Researcher: The target is a bacterial protein containing a nucleotidyltransferase domain, and the binder is a nanobody.

Target sequence: MIDKKDILKIKEQIASQFPAQKIILFGSQATGKADNRSDVDLLVISPIKGKRRNLMVEMNRALDSLNYAFDIVILTLEEFEVDRVIPGTIARYASQEGRVIYECP

Starting nanobody: QVQLVESGGGLVQAGGSLRLSCAASGFTFSNYVMAWFRRAPGKEREFVAAIWRRGGFTYYADSVKGRFTISRDHAKNTVSLQMNSLRPEDTAVYYCAAAGGYARHLAAEEEYSYWGQGTRVTVSA

The predicted pose of the binder on its target:
Amino acid sequence: MIDKKDILKIKEQIASQFPAQKIILFGSQATGKADNRSDVDLLVISPIKGKRRNLMVEMNRALDSLNYAFDIVILTLEEFEVDRVIPGTIARYASQEGRVIYECP
Amino acid sequence: QVQLVESGGGLVQAGGSLRLSCAASGFTFSNYVMAWFRRAPGKEREFVAAIWRRGGFTYYADSVKGRFTISRDHAKNTVSLQMNSLRPEDTAVYYCAAAGGYARHLAAEEEYSYWGQGTRVTVSA
């Protein structure tokens, strides 16, 4: 399980370098089923300029100092609000099973 | 070169089981959502099951929920579909599919960029 100090560091690294609006921890780390080899699944709500894949790479680099494998999904706020009510979407899954670790005021 | 190769199809009696396998190559397997779709004779291709890039999140069509199980093996770069309690209406060509990077809606066919050639499953009454 990822601990509280590492969660704070994720929040700080992403919020300081990107225009992130919300970060949701989901997957096994959020449900309590994580073991010491589990990835850290993050849904980051953020404006996207340019290619989404490039932004995901940049966010992963910002977290390189932490000793976890991160799986980052980026949605815009509009995409998140549309998707979170639709079954079979990442946004809905993360909304129901995830834990919000950052939300921009 | 991306390849998805399905295997394990065949003829089975209703109530029986089959396990489909899909061998993936030519891309970083752990970065892809993997899914199974199927096409029955005379029908459009429909979603069956999907599994998130690293596992843990699965999603199933209502018609197969509770009977089919999708899984993935990162050491072997394979995705599998265990099909139990098979019915004649499960008769179809089953396709393995992969969606890279971002996949908002796991059941949406347009999210998937790579497709196998399919394996035929026939369920006799």

What is the site like?

Modeller: It spans helices, strands and loops, mixing acidic residues such as Asp39, Asp71 and Glu79 with hydrophobic ones such as Val73 and Ile90. Numbering is sequential along each chain, not by an antibody scheme. However plausible, all structures and outcomes here are computed, not measured.

Researcher: The starting nanobody is our baseline. The first trial changes its CDR2 arginine 53 to serine and glycine 56 to isoleucine. What happens?

Modeller: Arg53 forms a salt bridge with target Asp71, while Gly56 grazes target Tyr93. The modelled interface deteriorates. Ser53 hydrogen-bonds to Asp71 and Ile56 meets target Gly27 and Ser28, but binder Trp52 loses its bond to Asp71. The lost charge pairing may matter, though neither change is isolated.

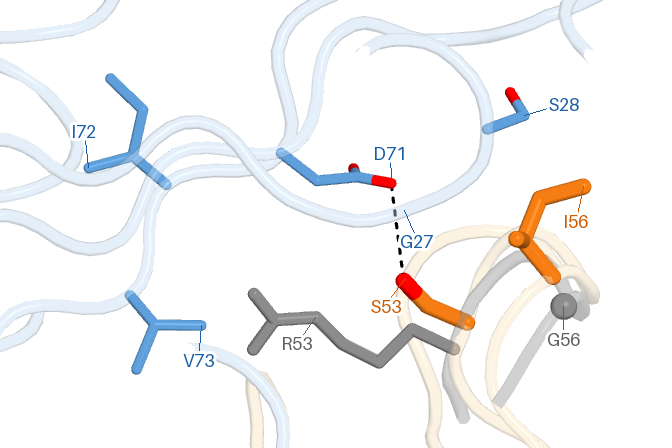
Arginine 53 to serine and glycine 56 to isoleucine, old side chains gray and new orange, with target Gly27, Ser28 and Asp71 in blue. Dashes in these pictures mark polar contacts in a single prediction; the text counts only contacts that most of the models share.

Researcher: And tyrosine 59 to arginine?

Modeller: Tyr59, in CDR2, rests against target Pro87 and Gly88. The change is predicted to be very harmful. Arginine cannot be placed reliably; perhaps this loop suits a flat ring better than a flexible, charged chain.

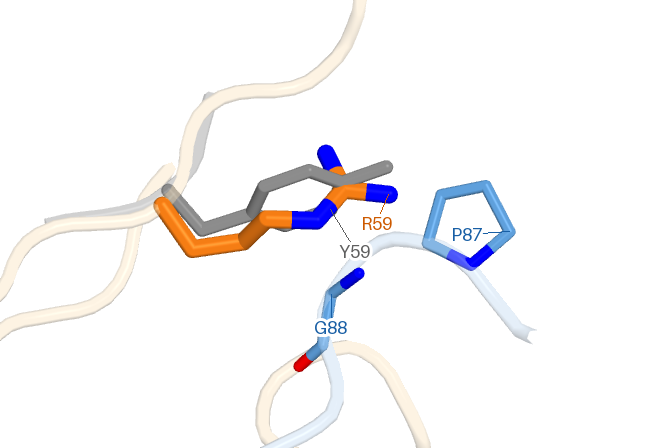
Tyrosine 59 to arginine, beside target Pro87 and Gly88.

Researcher: What about arginine 54 to histidine with tyrosine 102 to glutamine?

Modeller: Arg54 in CDR2 pairs with target Asp39; Tyr102 in CDR3 lies against target Arg52, Val73 and Leu75. This is a better predicted binder and becomes the baseline. His54 hydrogen-bonds to target Asp39 and Asp71, Gln102 only brushes target Arg52 and Met56, and binder His105 gains a bond to target Asp83. The added hydrogen bonds may help, but neither change can take sole credit.

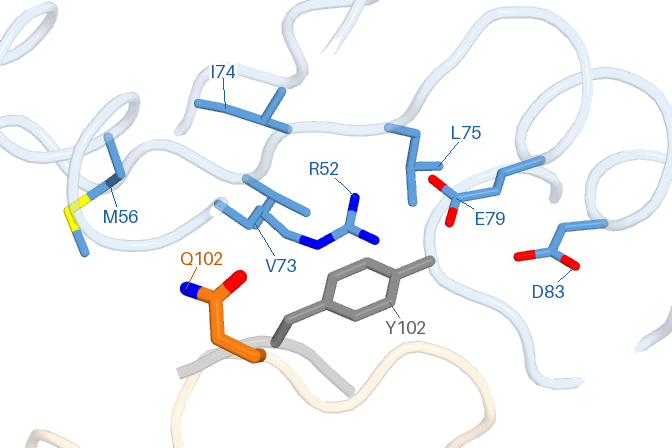
Tyrosine 102 to glutamine, near target Arg52, Met56, Val73 and Leu75.

Researcher: Alanine 103 to isoleucine, in CDR3?

Modeller: Ala103 scarcely reaches target Ile90. The modelled interface improves, and the change joins the baseline. Ile103 only skims target Val73 and Ile90. Meanwhile, binder Gln102 gains a hydrogen bond to the target's Ile72 backbone, and binder His105 trades its Asp83 bond for contact with target Gly88. The branched side chain may work indirectly, by shaping the loop.

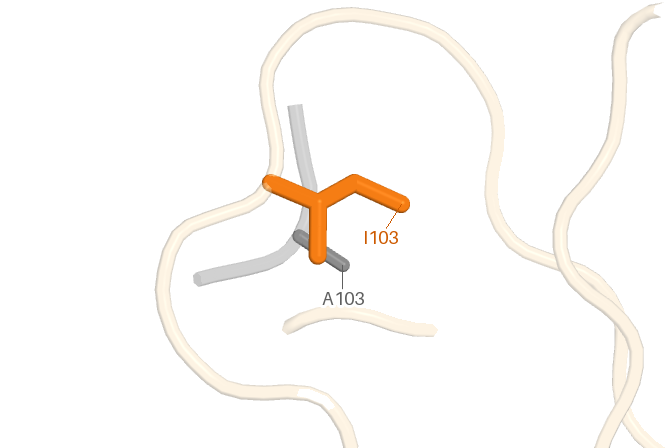
Alanine 103 to isoleucine, with no target residue near enough to draw.

Researcher: Suppose we change arginine 53 to tyrosine and arginine 104 to tyrosine.

Modeller: Arg53 pairs with target Asp71. Arg104, in CDR3, lies along target Leu75 and forms salt bridges with Glu79 and Asp83. The result is a much poorer predicted binder. Tyr53 hardly meets Asp71, while Tyr104 contacts target Arg52, Val73, Ile74 and Leu75. Those contacts apparently cannot repay the lost salt bridges.

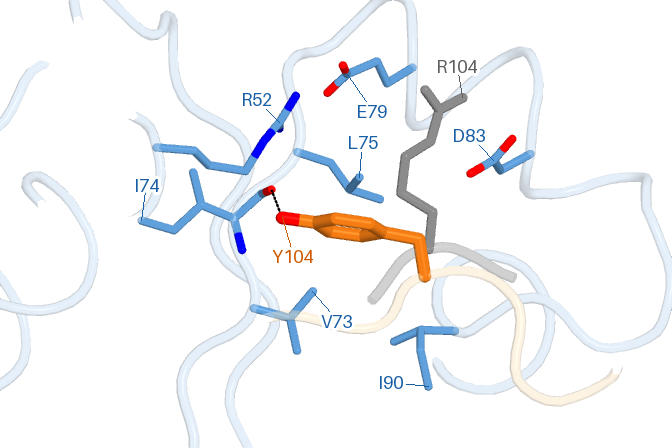
Arginine 104 to tyrosine, among target Arg52, Leu75, Glu79 and Asp83.

Researcher: How does arginine 104 to proline fare?

Modeller: Besides its salt bridges, Arg104 shares a backbone hydrogen bond with target Ile90. The modelled interface deteriorates sharply. Pro104 keeps only that backbone bond, suggesting that arginine's side chain matters, although proline could also strain the loop.

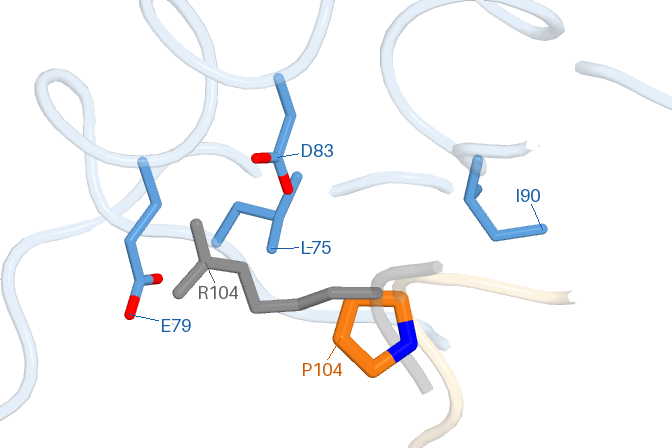
Arginine 104 to proline, with target Glu79, Asp83 and Ile90.

Researcher: And histidine 54 to lysine?

Modeller: In the current baseline, His54 touches target Asp39 and hydrogen-bonds to Asp41. The change is predicted to be harmless, without clear gain, so histidine stays. Lys54 makes a salt bridge with Asp39, plausibly exchanging one useful polar contact for another.

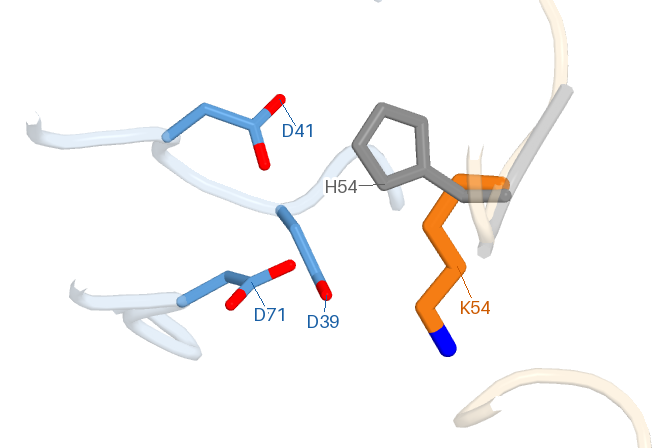
Histidine 54 to lysine, near target Asp39, Asp41 and Asp71.

Researcher: What of phenylalanine 57 to leucine with histidine 105 to valine?

Modeller: Phe57 in CDR2 sits against target Ile90 and Tyr93, and His105 in CDR3 against Gly88 and Thr89. Together the changes are predicted to be very harmful. Leu57 keeps Tyr93 but exchanges Ile90 for target Phe26; Val105 retains only Thr89. The smaller side chains may cover this surface less well, but their effects cannot be separated.

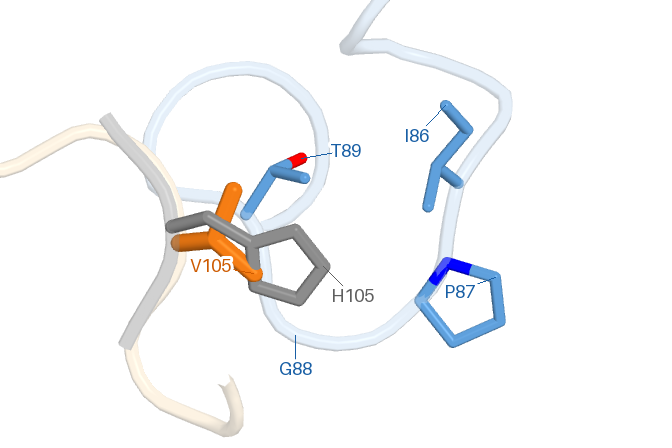
Histidine 105 to valine, beside the target loop from Ile86 to Thr89.

Researcher: What does arginine 104 to tyrosine do alone?

Modeller: It replaces the partner of target Glu79 and Asp83, this time with binder Arg53 intact. The modelled interface deteriorates greatly. Tyr104 hydrogen-bonds to target Arg52 and rests on Val73 and Leu75, but a neutral ring seems a poor substitute for positive charge here.

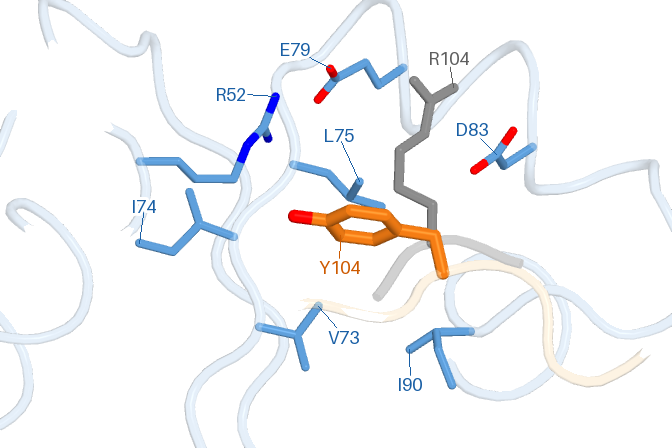
Arginine 104 to tyrosine, with target Arg52, Val73, Glu79 and Asp83.

Researcher: Tyrosine 59 to asparagine, together with arginine 104 to serine?

Modeller: Tyr59 covers target Pro87 and Gly88, while Arg104 reaches Leu75, Glu79 and Asp83. This is a far poorer predicted binder. Asn59 just grazes Gly88, and Ser104 holds only the backbone bond to target Ile90. Both are probably too short to reach their predecessors' partners properly.

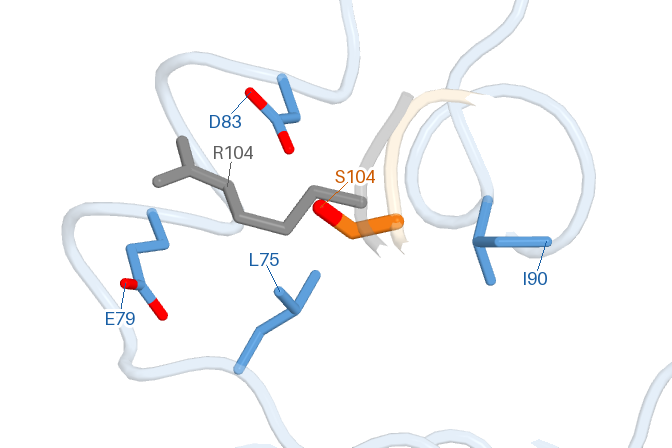
Arginine 104 to serine, near target Leu75, Glu79, Asp83 and Ile90.

Researcher: How about tryptophan 52 to serine with tyrosine 59 to histidine?

Modeller: Trp52, in CDR2, nestles against target Phe26, Val73 and Ile90 and hydrogen-bonds to Asp41; Tyr59 lies over Pro87 and Gly88. The pair is predicted to be severely harmful. Ser52 makes no lasting contact, and His59 keeps only Gly88. Lost hydrophobic packing is the likely cause, in unknown shares.

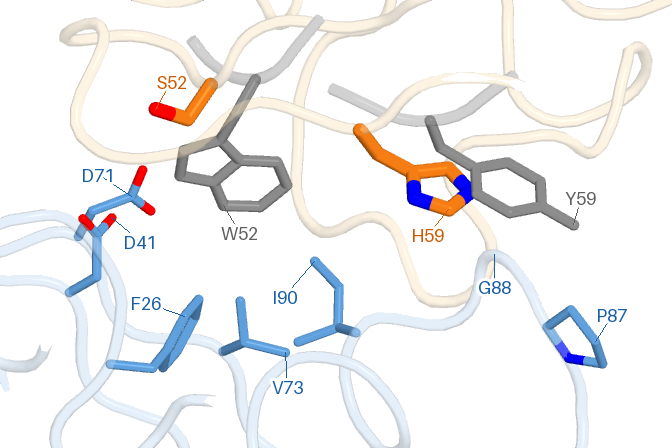
Tryptophan 52 to serine and tyrosine 59 to histidine, with target Phe26, Val73, Pro87 and Gly88.

Researcher: And glutamine 102 to methionine?

Modeller: Gln102 now leans on target Arg52 and Met56 and hydrogen-bonds to the backbone of Ile72 and Ile74. The variant is a poorer predicted binder. Met102 adds packing against target Val73 and Ile74 but loses those bonds, so this strand probably prefers an amide partner.

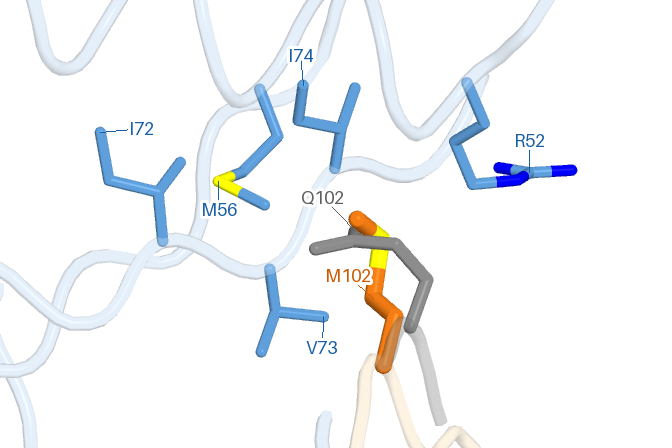
Glutamine 102 to methionine, near target Arg52, Met56, Ile72 and Ile74.

Researcher: What follows from phenylalanine 57 to asparagine?

Modeller: The Phe57 ring contacts target Ile90 and Tyr93. The modelled interface deteriorates badly. Asn57 turns to target Gly27, hydrogen-bonding to Asp41 and the Ser28 backbone, while binder Tyr59 leaves target Pro87 and Gly88 for Tyr93. Phenylalanine may both cover a hydrophobic patch and position its neighbour.

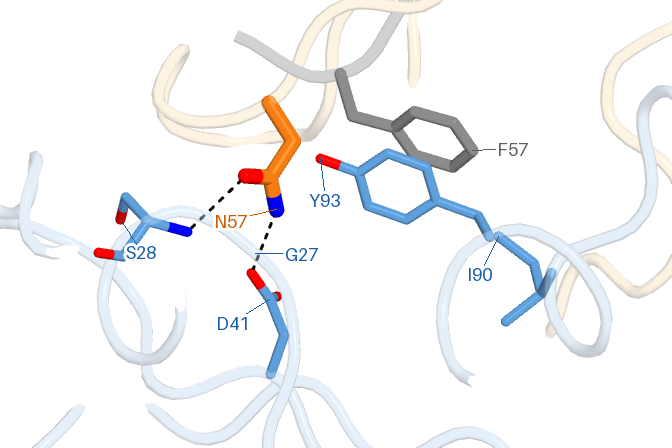
Phenylalanine 57 to asparagine, among target Ser28, Asp41, Ile90 and Tyr93.

Researcher: Tryptophan 52 to lysine?

Modeller: Trp52 covers target Phe26, Val73 and Ile90 and bonds to Asp41. Lysine is predicted to be very harmful, despite forming salt bridges with target Asp41 and Asp71. Charge pairing apparently cannot replace the large ring's packing.

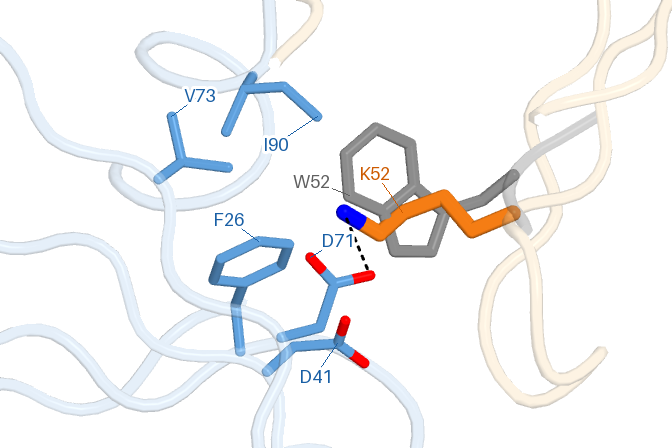
Tryptophan 52 to lysine, with target Phe26, Asp41, Asp71, Val73 and Ile90.

Researcher: What about phenylalanine 57 to serine with isoleucine 103 to methionine?

Modeller: Phe57 rests on target Ile90 and Tyr93, whereas Ile103 only skims Val73 and Ile90. We get a much poorer predicted binder. Met103 remains peripheral, and Ser57 shifts to target Gly27, Ser28 and Asp41, as asparagine did. That resemblance points to the missing ring, without clearing methionine.

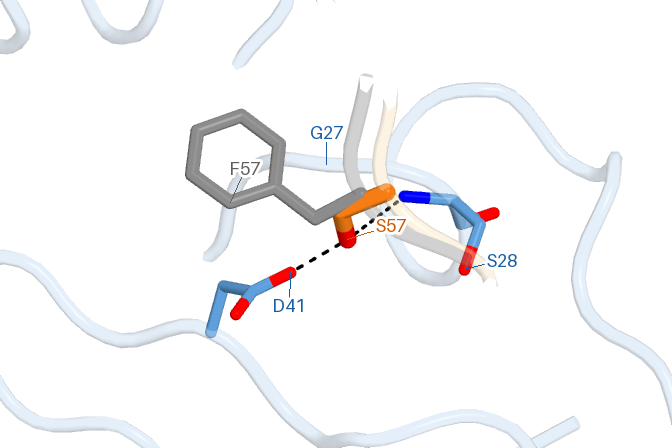
Phenylalanine 57 to serine, with the old binder laid onto the new pose near target Gly27, Ser28 and Asp41.

Researcher: And isoleucine 103 to alanine with arginine 104 to alanine?

Modeller: Ile103 has little direct contact, while Arg104 pairs with target Glu79 and Asp83. The modelled interface deteriorates. Ala103 brushes target Ile90, and Ala104 keeps only the backbone bond to it. Binder His105 picks up Asp83, which might explain why the loss is milder than in other trials replacing Arg104.

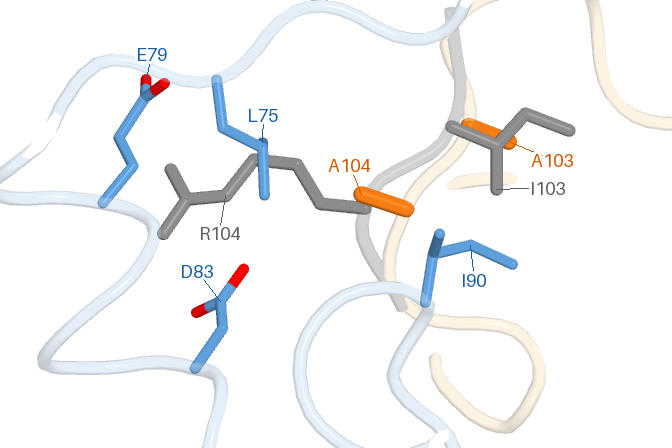
Isoleucine 103 to alanine and arginine 104 to alanine, near target Glu79, Asp83 and Ile90.

Researcher: Which design ranks highest overall?

Modeller: The one carrying arginine 54 to histidine, tyrosine 102 to glutamine and alanine 103 to isoleucine. It is a far better predicted binder than the start, with a confidently modelled interface.

Its sequence: QVQLVESGGGLVQAGGSLRLSCAASGFTFSNYVMAWFRRAPGKEREFVAAIWRHGGFTYYADSVKGRFTISRDHAKNTVSLQMNSLRPEDTAVYYCAAAGGQIRHLAAEEEYSYWGQGTRVTVSA

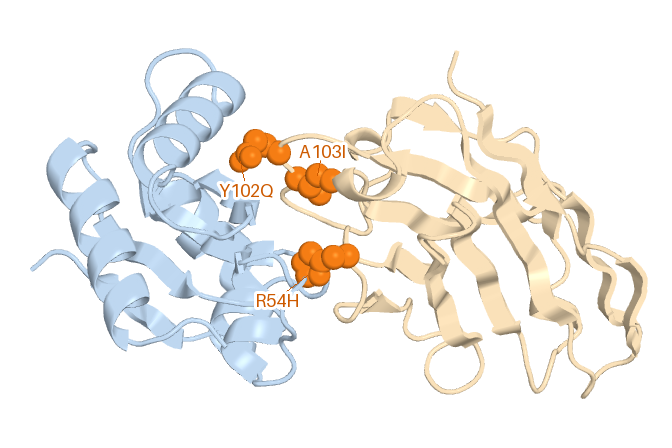
The whole final complex, target pale blue and binder pale orange, with side chains that differ from the start as orange spheres.

Researcher: So what does this target want from a binder?

Modeller: The predictions favor aromatic packing from CDR2: Trp52 on target Phe26, Val73 and Ile90, Phe57 on target Ile90 and Tyr93, and Tyr59 on target Pro87 and Gly88. In CDR3, they favor Arg104 facing target Glu79 and Asp83, glutamine over methionine at 102, and isoleucine over alanine at 103. The backbones of binder Arg104 and Leu106 also bond to target Ile90 and Gly88.

Binder position 54 accepts histidine or lysine. Arg53 and His105 look worth keeping, though neither is changed alone. The models argue against trading the aromatic rings for small or charged side chains, or removing the charge at 104, even when new hydrogen bonds or salt bridges appear.